# Nanobody design against a ProQ/FINO family protein

The target is a ProQ/FINO family protein from Providencia alcalifaciens: MSLEEAIAVLSEYSPNLFPNGQLRPMAIGTRGALFADKKEQELSISYKKIKRCLAAISHSVKYRTTIMPDAVRFDKDGQPSGVVTELDVADTLKRIQKLAK

The starting nanobody, numbered sequentially along its chain, is: QVQLVESGGRLVQTGGSLRLSCAASGDTFSIRAIGWFRQAPGKEREFVAAIFWSTGSPYYADSVAGRFTISRDNAKNTVALQMNSLKPEDTAIYYCAALGLDSSGNPELYWGQGTQVTVSS

Predicted structure:
């Protein structure tokens, strides 16, 4: 699935995660929080599709570039929830493999 | 806009040393980290090292830890990669990269053009 599709799907069910479709660092535990919402609100999206959308976003270069030192992380409700550390940035840089193309 | 220019790539013997330099220009106040990636023929680009702008903290890929040293030259807005104990598997195009903000304040990853390092046996 494309990055744009993944953002659109998650924004339908969690509109405050990426306001106006703009990527930013997600809070630790966002997958579990979205799973809890799916279960508690009986949302039509499957657990598998939530995982696919999150994978498409988190593996994208555009999302990985948002992982900046001291950037604020946001939870699914748009509330500040943690900060990006230098170690987070280093780990993210180690996963960037396709920028030359 | 940030511009990055690498220099120092050349042919060197196994066990030798080489120093790469990356000069940053333009909106250098937006830079949060500068680092090095490398790409060998037929392989994916891989992280080598980065240095964080505010703390000066360095981070290294496991394959180069203990052999390579990244440093920042405050006087020239440059970042250097000292490569010691070079091996043939270090042969690659080395790219400087900077993580910073664009003119609209959005995160951006800037790339240099690359410099060739060749380690002969």
């Amino acid at each position: 699935m494309s990055l744009e599709e993944a953002i659109a799907v998650l924004s339908e069910y969690s509109p405050n995660l990426f306001p106006n479709g703009q990527l930013r660092p997600m809070a630790i535990g966002t997958r579990g929080a979205l799973f809890a919402d799916k279960k508690e609100q009986e949302l039509s999206i499957s657990y598998k599709k939530i995982k696919r959308c999150l994978a498409a976003i988190s593996h994208s270069v555009k999302y990985r570039t948002t992982i900046m030192p001291d950037a604020v992380r946001f939870d699914k409700d748009g509330q500040p929830s943690g900060v990006v550390t230098e170690l987070d940035v280093a780990d993210t840089l180690k996963r960037i493999q396709k920028l030359a193309k | 806009q940030v511009q990055l220019v690498e220099s120092g790539g050349r042919l060197v013997q196994t066990g030798g040393s080489l120093r790469l330099s990356c000069a940053a220009s333009g909106d250098t106040f937006s830079i949060r980290a500068i680092g090095w990636f490398r790409q060998a023929p037929g392989k994916e680009r891989e992280f080598v090292a980065a240095i964080f702008w505010s703390t000066g903290s360095p981070y290294y890929a496991d394959s180069v830890a203990g052999r390579f040293t990244i440093s920042r030259d405050n006087a020239k807005n440059t970042v250097a990669l000292q490569m010691n104990s070079l091996k043939p598997e270090d042969t690659a195009i080395y790219y400087c990269a900077a993580l910073g903000l664009d003119s609209s304040g959005n995160p951006e990853l800037y790339w240099g053009q690359g410099t060739q390092v060749t380690v002969s046996s």

All structures and binding effects described here, however plausible, are computed rather than measured.

Candidate 1. Swapping E to G at position 108, in the nanobody's CDR3, is predicted to be beneficial. The glutamate only grazes target T65, while the glycine lies lightly against target T65 and M68, and framework F37 loses its contact with target I96. These contacts do not explain the gain, though removing a charge or freeing the backbone may help the loop settle. This design becomes the template, the running best on which further swaps are made.

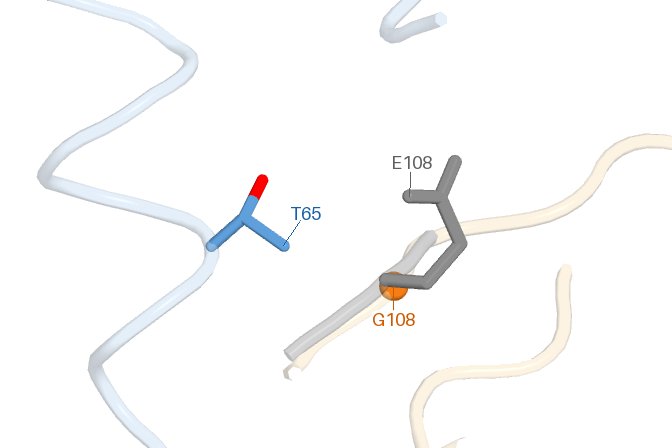
E to G at position 108 beside target T65, with the old side chain in gray, the new residue in orange and the target in blue. Here and below, any dashes link polar atoms that lie close in one sampled model; only those that persist from model to model count as bonds in the text.

Candidate 2. With T to S at position 55, in CDR2, predicted binding is essentially unchanged. Threonine both hydrogen-bonds to target E86 and rests against it, whereas serine keeps only the hydrogen bond. The hydroxyl therefore seems to be the useful part, and the methyl group dispensable. The template keeps T55.

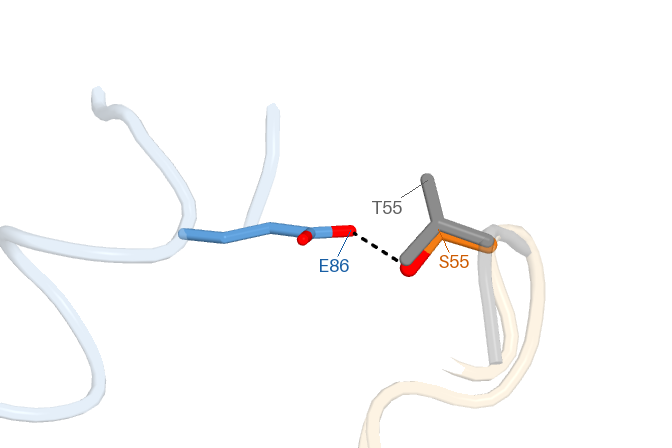
T to S at position 55, with target E86.

Candidate 3. The pair T to I at position 55 and L to F at position 101 is predicted to be very damaging. In the template, T55 hydrogen-bonds to target E86 and CDR3's L101 leans on target M68, but the variant cannot be placed reliably on the target. Isoleucine has no hydroxyl to offer the glutamate, which is a plausible cause, although the phenylalanine may also contribute. Neither swap is kept.

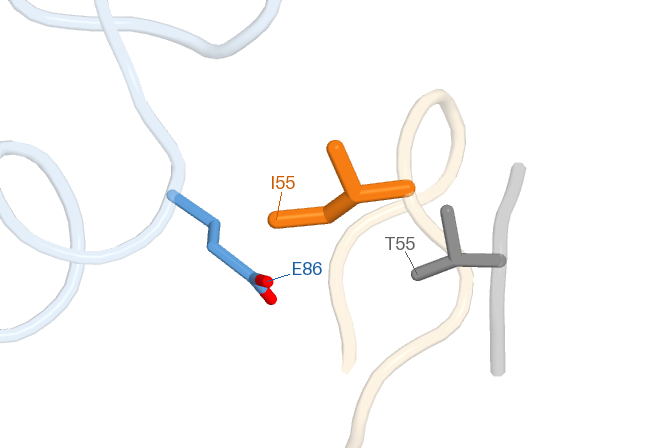
T to I at position 55, with target E86.

Candidate 4. Together, R to Q at position 32, F to R at position 52 and Y to R at position 110 are predicted to diminish binding sharply. Beforehand, R32 in CDR1 lies against target M68 and P69, F52 in CDR2 covers target P69, E86 and V89, and Y110 in CDR3 has no lasting contact. No dependable complex emerges for the variant. Arginine at 52 could in principle pair with target E86, but it may suit the neighboring proline and valine poorly. The three effects cannot be separated, and the template stands.

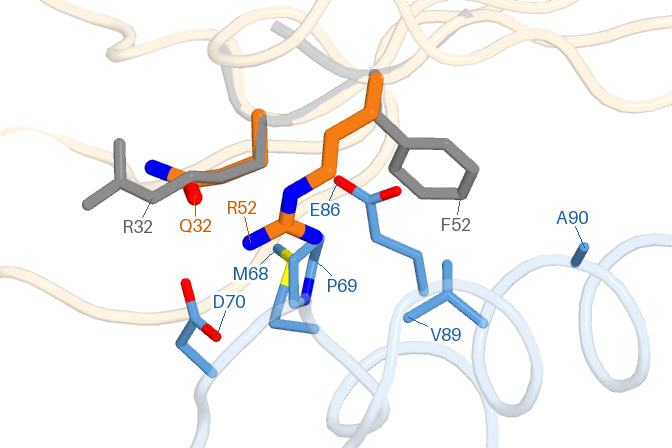
F to R at position 52 and R to Q at position 32, overlaid on the template's pose, with target M68, P69, D70, E86, V89 and A90.

Candidate 5. After F to D at position 52, Y to F at position 59 and G to M at position 100, predicted binding is greatly reduced. The template's Y59, in CDR2, lies along target E86, L87 and A90, and its G100, in CDR3, skims target M68. The variant's placement is too uncertain to show new contacts. One suspect is D52, which would replace a nonpolar ring with a negative charge beside target E86, but it is not tested alone. All three swaps are dropped.

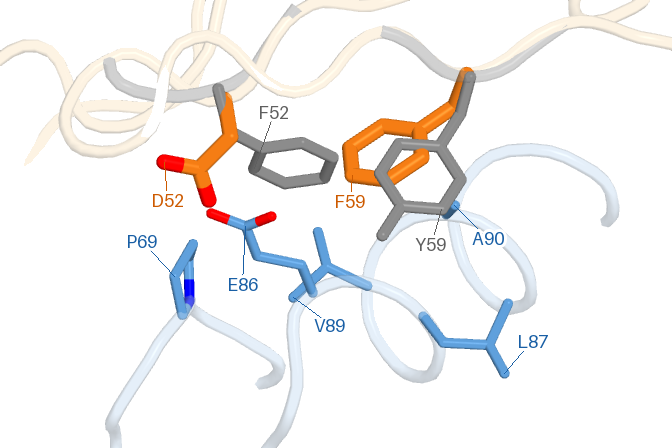
Y to F at position 59 and F to D at position 52, overlaid on the template's pose, with target P69, E86, L87, V89 and A90.

Candidate 6. Combining S to D at position 54, Y to E at position 59 and L to I at position 101 is predicted to be neutral. Position 54, in CDR2, loses its faint contact with target E86. The new E59 reaches target A90 but no longer E86 or L87, and I101 only brushes target M68. The thinner contacts do not explain why the prediction holds up, and the template stays as it is.

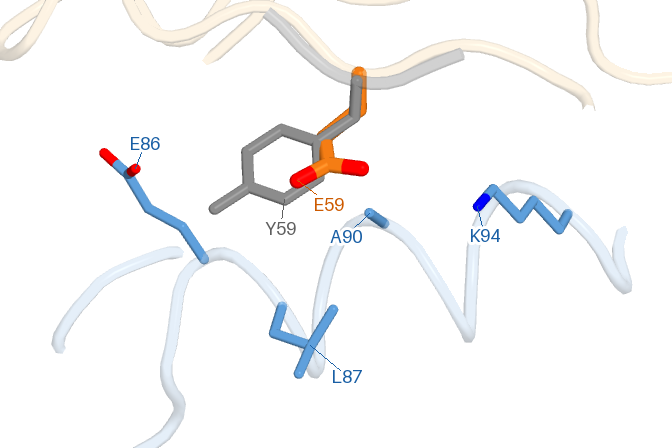
Y to E at position 59, with target E86, L87, A90 and K94.

Candidate 7. The swaps F to I at position 52, T to S at position 55 and L to Y at position 101 are predicted to boost binding. Isoleucine meets target P69, E86 and V89 just as phenylalanine does, serine preserves the hydrogen bond to target E86, and tyrosine takes over the contact with target M68. The nanobody's Y59 also gains a hydrogen bond to target E86. Since S55 alone is neutral, the gain probably involves the other swaps: a smaller residue at 52 may let CDR2 fit better, and an aromatic ring is a good partner for methionine. All three enter the template.

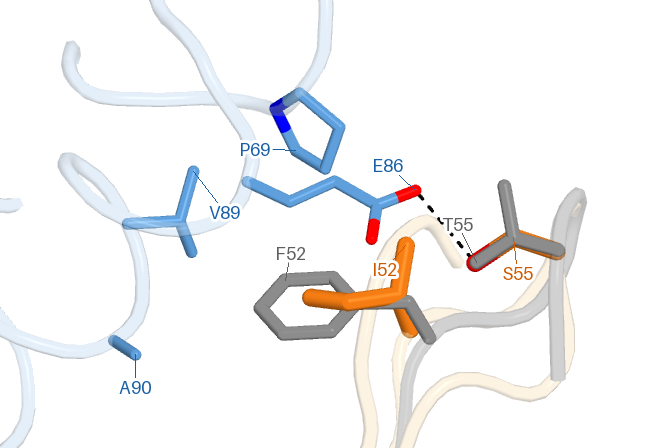
F to I at position 52 and T to S at position 55, with target P69, E86, V89 and A90.

Candidate 8. Changing Y to I at position 59, L to T at position 99 and G to K at position 108 is predicted to be highly deleterious. I59 keeps target A90 but gives up both the hydrogen bond and the packing with target E86. In CDR3, L99 sits against target T65 and M68, whereas T99 scarcely reaches M68, and K108 makes the same light contacts as glycine. The nanobody's F37, I52 and L109 also lose target L93, V89 and I96, respectively. This broad loss of nonpolar contact likely accounts for the result, and the swaps are discarded.

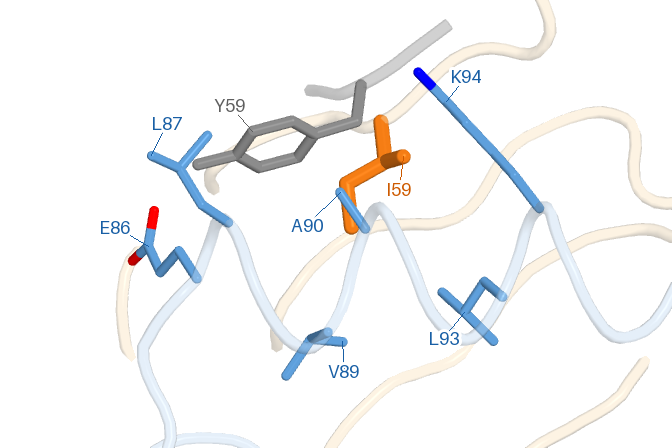
Y to I at position 59, with target E86, L87, V89, A90, L93 and K94.

Candidate 9. With A to V at position 33 and S to R at position 54, predicted binding is improved. Neither original residue holds a steady contact in the template. Now V33, in CDR1, rests on target P69, and R54 forms a salt bridge with target D70. The added nonpolar contact and charge pair appear to outweigh the loss of contacts from I52 to target V89 and from L109 to target I96, though each swap's share is unknown. Both are carried into the template.

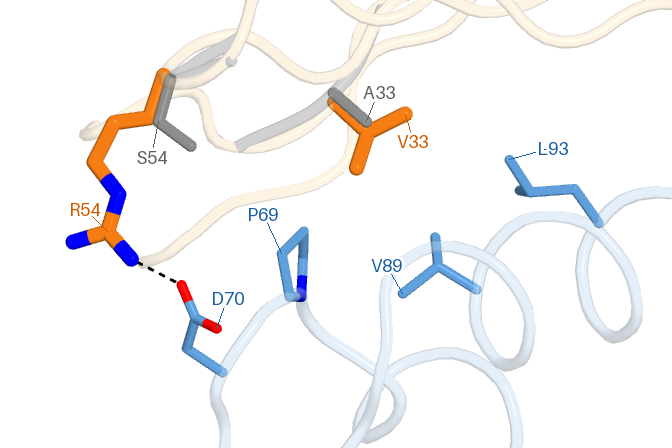
A to V at position 33 and S to R at position 54, with target P69, D70, V89 and L93.

Candidate 10. The set R to M at position 32, Y to W at position 59 and L to V at position 99 is predicted to be very harmful. The original residues engage target M68 and P69 (R32), E86, L87 and A90 (Y59), and T65 and M68 (the nanobody's L99). The variant finds no convincing orientation, so contacts cannot identify the cause. Altering two neighbors of target M68 at once is one possibility. The template is retained.

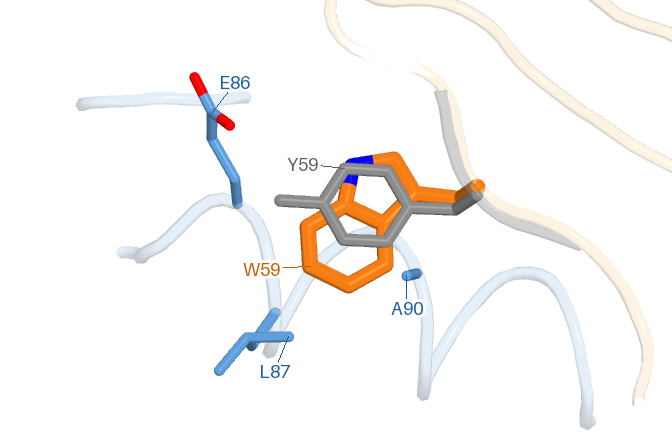
Y to W at position 59, overlaid on the template's pose, with target E86, L87 and A90.

Candidate 11. On swapping R to I at position 32, Y to I at position 59 and L to I at position 99, predicted binding is reduced. I32 keeps arginine's contacts with target M68 and P69. I59, however, holds only target A90, losing L87 and the hydrogen bond to E86, and I99 keeps target M68 but loses T65. The nanobody's P107 gains contact with target M68, apparently too little to offset the lost coverage. None of these swaps is carried forward.

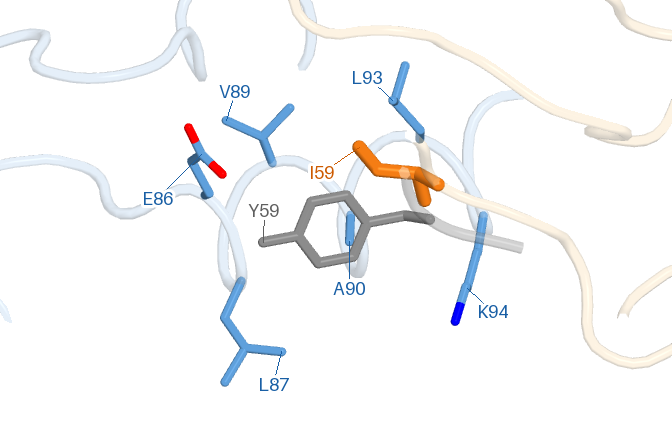
Y to I at position 59, shown with target E86, L87, V89, A90, L93 and K94.

Candidate 12. On its own, Y to W at position 59 is predicted to be tolerated. Tryptophan spans target E86, L87 and A90 as tyrosine does, but without the hydrogen bond to E86, so that bond seems dispensable. This also suggests that candidate 10 suffers from its swaps at 32 or 99, or from the combination. The template keeps Y59.

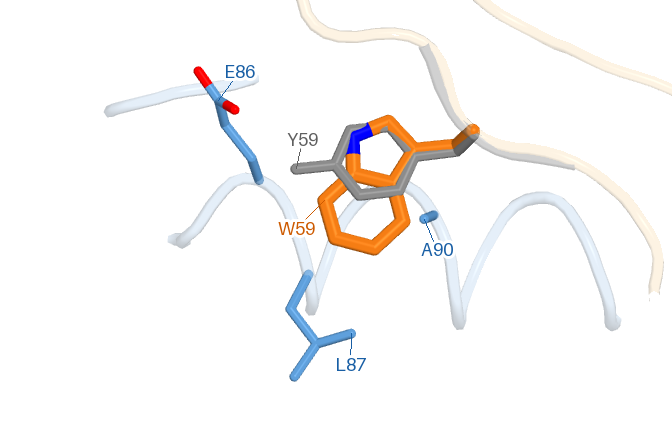
Y to W at position 59, with target E86, L87 and A90.

Candidate 13. The swaps P to T at position 58, in CDR2, and N to R at position 106, in CDR3, are predicted to be harmless. Neither position touches the target consistently before or after, which probably explains why losing a proline and adding a charge matter so little. They are not adopted.

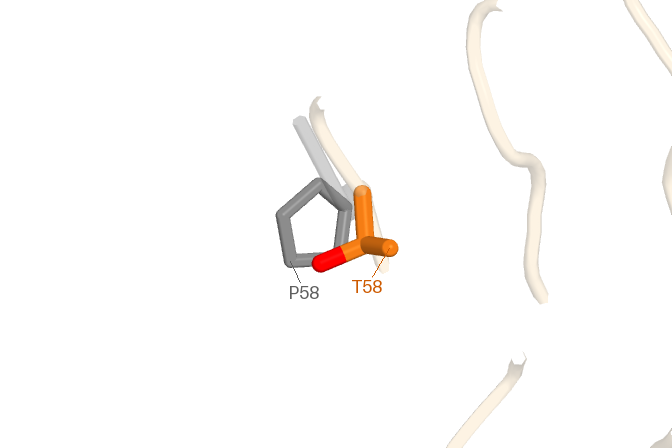
P to T at position 58, with no target residue near enough to draw.

Candidate 14. A single CDR3 swap, L to Y at position 109, is predicted to be deleterious. Leucine makes only glancing contact with target V61, T65 and I96. Tyrosine presses more firmly on target T65, L93 and I96, but the nanobody's L99 loses its own contact with T65. The larger ring may displace its neighbors, so more contact at one residue need not improve the whole interface. L109 stays in the template.

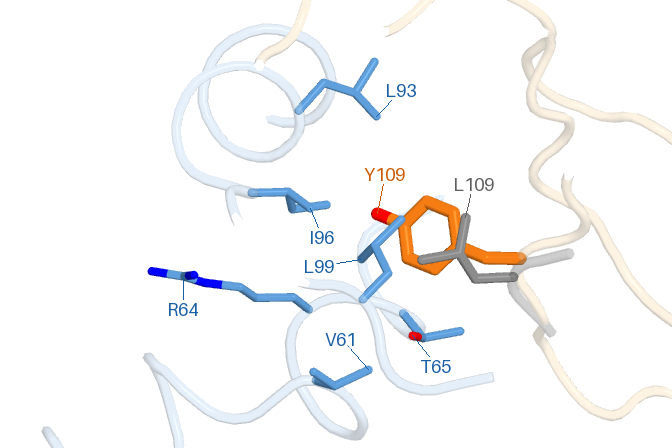
L to Y at position 109, with target V61, R64, T65, L93, I96 and L99.

Candidate 15. Taken together, V to P at position 33, P to A at position 107 and G to L at position 108 are predicted to diminish binding greatly. The template's V33 touches target P69 and its P107 sits on target T65 and T66, while the variant has no trustworthy binding geometry. Each swap adds or removes a proline or glycine, so altered CDR1 and CDR3 shapes are a reasonable guess. All are set aside.

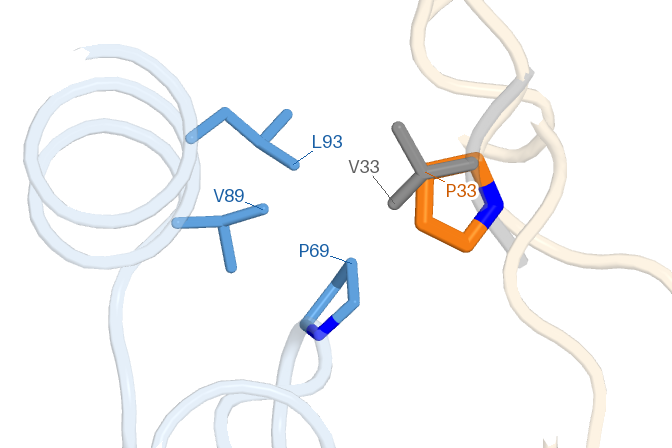
V to P at position 33, overlaid on the template's pose, with target P69, V89 and L93.

Candidate 16. For L to M at position 99, predicted binding is about unchanged. Methionine keeps leucine's contact with target M68 and lets go of T65. A flexible nonpolar chain of similar size appears sufficient, which implies that losing this T65 contact does not by itself explain candidates 11 and 14. The template retains leucine.

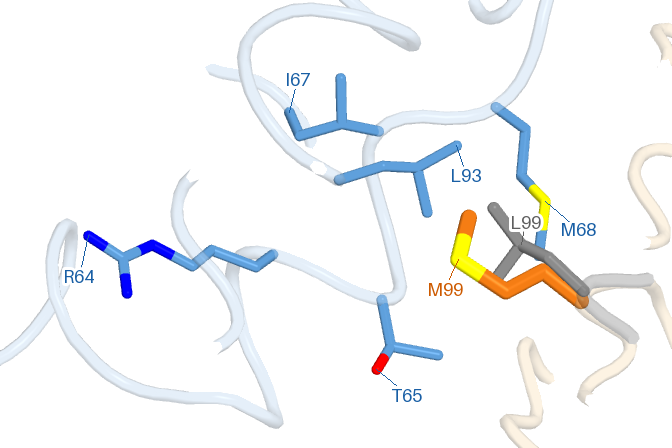
L to M at position 99, with target R64, T65, I67, M68 and L93.

Candidate 17. Combining I to F at position 52, S to T at position 55 and L to F at position 99 is predicted to be harmful. F52 adds target V89 to its contacts, and T55 adds packing to its hydrogen bond with target E86. F99 keeps target M68 and trades T65 for L93 and I96. Elsewhere, framework R45 gains target Q97, while Y59 loses its hydrogen bond to target E86. The contacts give no clear explanation, but each swap adds bulk, which may shift the loops. The template is unaltered.

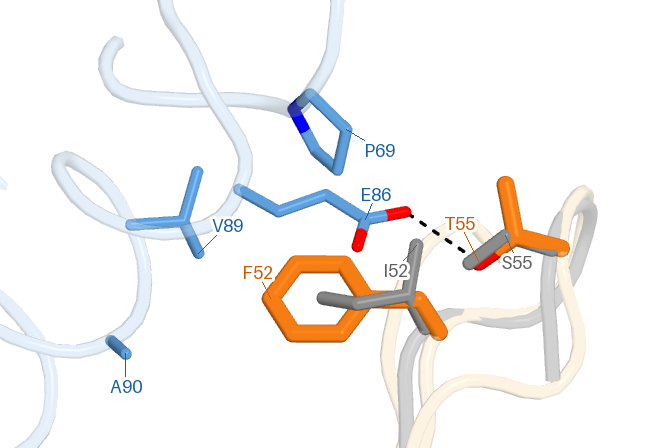
I to F at position 52 and S to T at position 55, with target P69, E86, V89 and A90.

Candidate 18. The lone swap P to Y at position 107 is predicted to be severely damaging. Proline lies against target T65 and T66, whereas tyrosine meets T66 and M68. That modest shift hardly accounts for so large an effect, suggesting that proline's compact, rigid ring also holds CDR3 in a suitable shape. The template keeps P107.

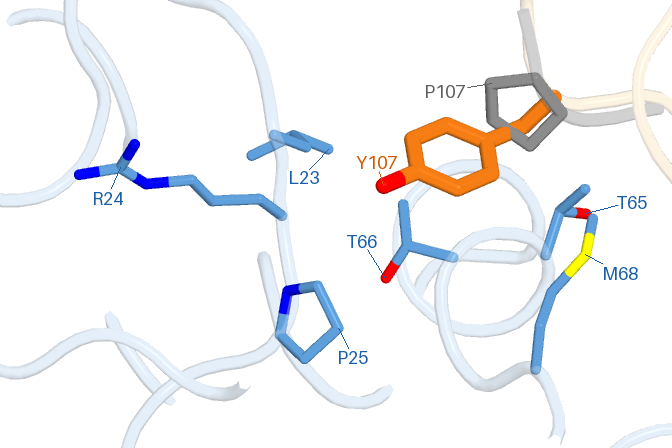
P to Y at position 107, with target L23, R24, P25, T65, T66 and M68.

Candidate 19. With R to M at position 32, S to N at position 55 and L to S at position 109, predicted binding is much reduced. In the template, R32 lies on target M68 and P69, S55 hydrogen-bonds to target E86, and L109 skims target V61, T65 and I96. The variant cannot be positioned with confidence, leaving the cause open. It shares M32 with candidate 10, which casts suspicion on that swap without isolating it. These swaps are also dropped.

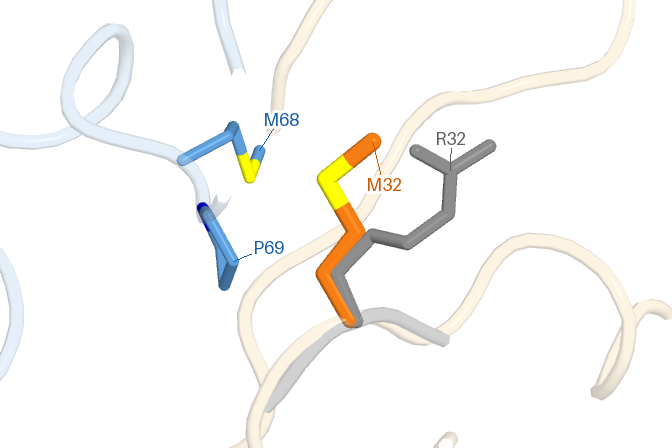
R to M at position 32, overlaid on the template's pose, with target M68 and P69.

The best design overall is candidate 9, whose predicted binding is greatly improved over the start and whose interface is modelled with confidence. It carries A to V at position 33, F to I at position 52, S to R at position 54, T to S at position 55, L to Y at position 101 and E to G at position 108.

Its sequence is: QVQLVESGGRLVQTGGSLRLSCAASGDTFSIRVIGWFRQAPGKEREFVAAIIWRSGSPYYADSVAGRFTISRDNAKNTVALQMNSLKPEDTAIYYCAALGYDSSGNPGLYWGQGTQVTVSS

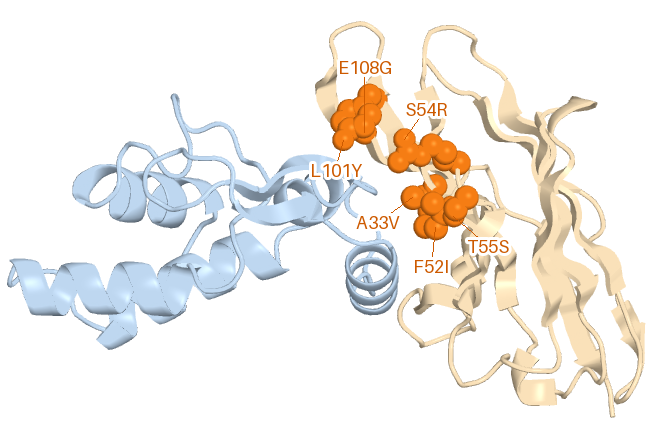
The whole final complex, with the target in pale blue, the nanobody in pale orange and the side chains that differ from the start as orange spheres.

Against this target, the predictions favor a binder that covers the stretch from target T65 to P69 with closely fitting side chains. On the nanobody, that means R32 and a small nonpolar residue such as V33 near target P69, leucine or methionine at 99 and a residue such as tyrosine at 101 against target M68, and proline at 107 on target T65 and T66. Glycine is preferred to glutamate at 108, and arginine at 54 supplies a partner for target D70.

Along target E86 to Q97, the predictions favor a nonpolar residue such as isoleucine at 52 and a small hydroxyl-bearing one at 55. The nanobody's S55, S57 and Y59 all hydrogen-bond to target E86, although tryptophan serves about as well at 59, and even glutamate is tolerated there in one combination. The framework, never swapped here, completes the modelled interface: F37 and F47 cover target L93, K94 and I96, E44 touches target Q97, and R45 makes a backbone hydrogen bond with Q97 while resting on target L99.

The clearest things to avoid, each predicted to be harmful alone, are tyrosine at 107 and at 109. The predictions also disfavor charged residues at 52, isoleucine or asparagine at 55, isoleucine at 59, beta-branched or aromatic residues at 99 and replacement of R32, though that evidence comes only from combined swaps.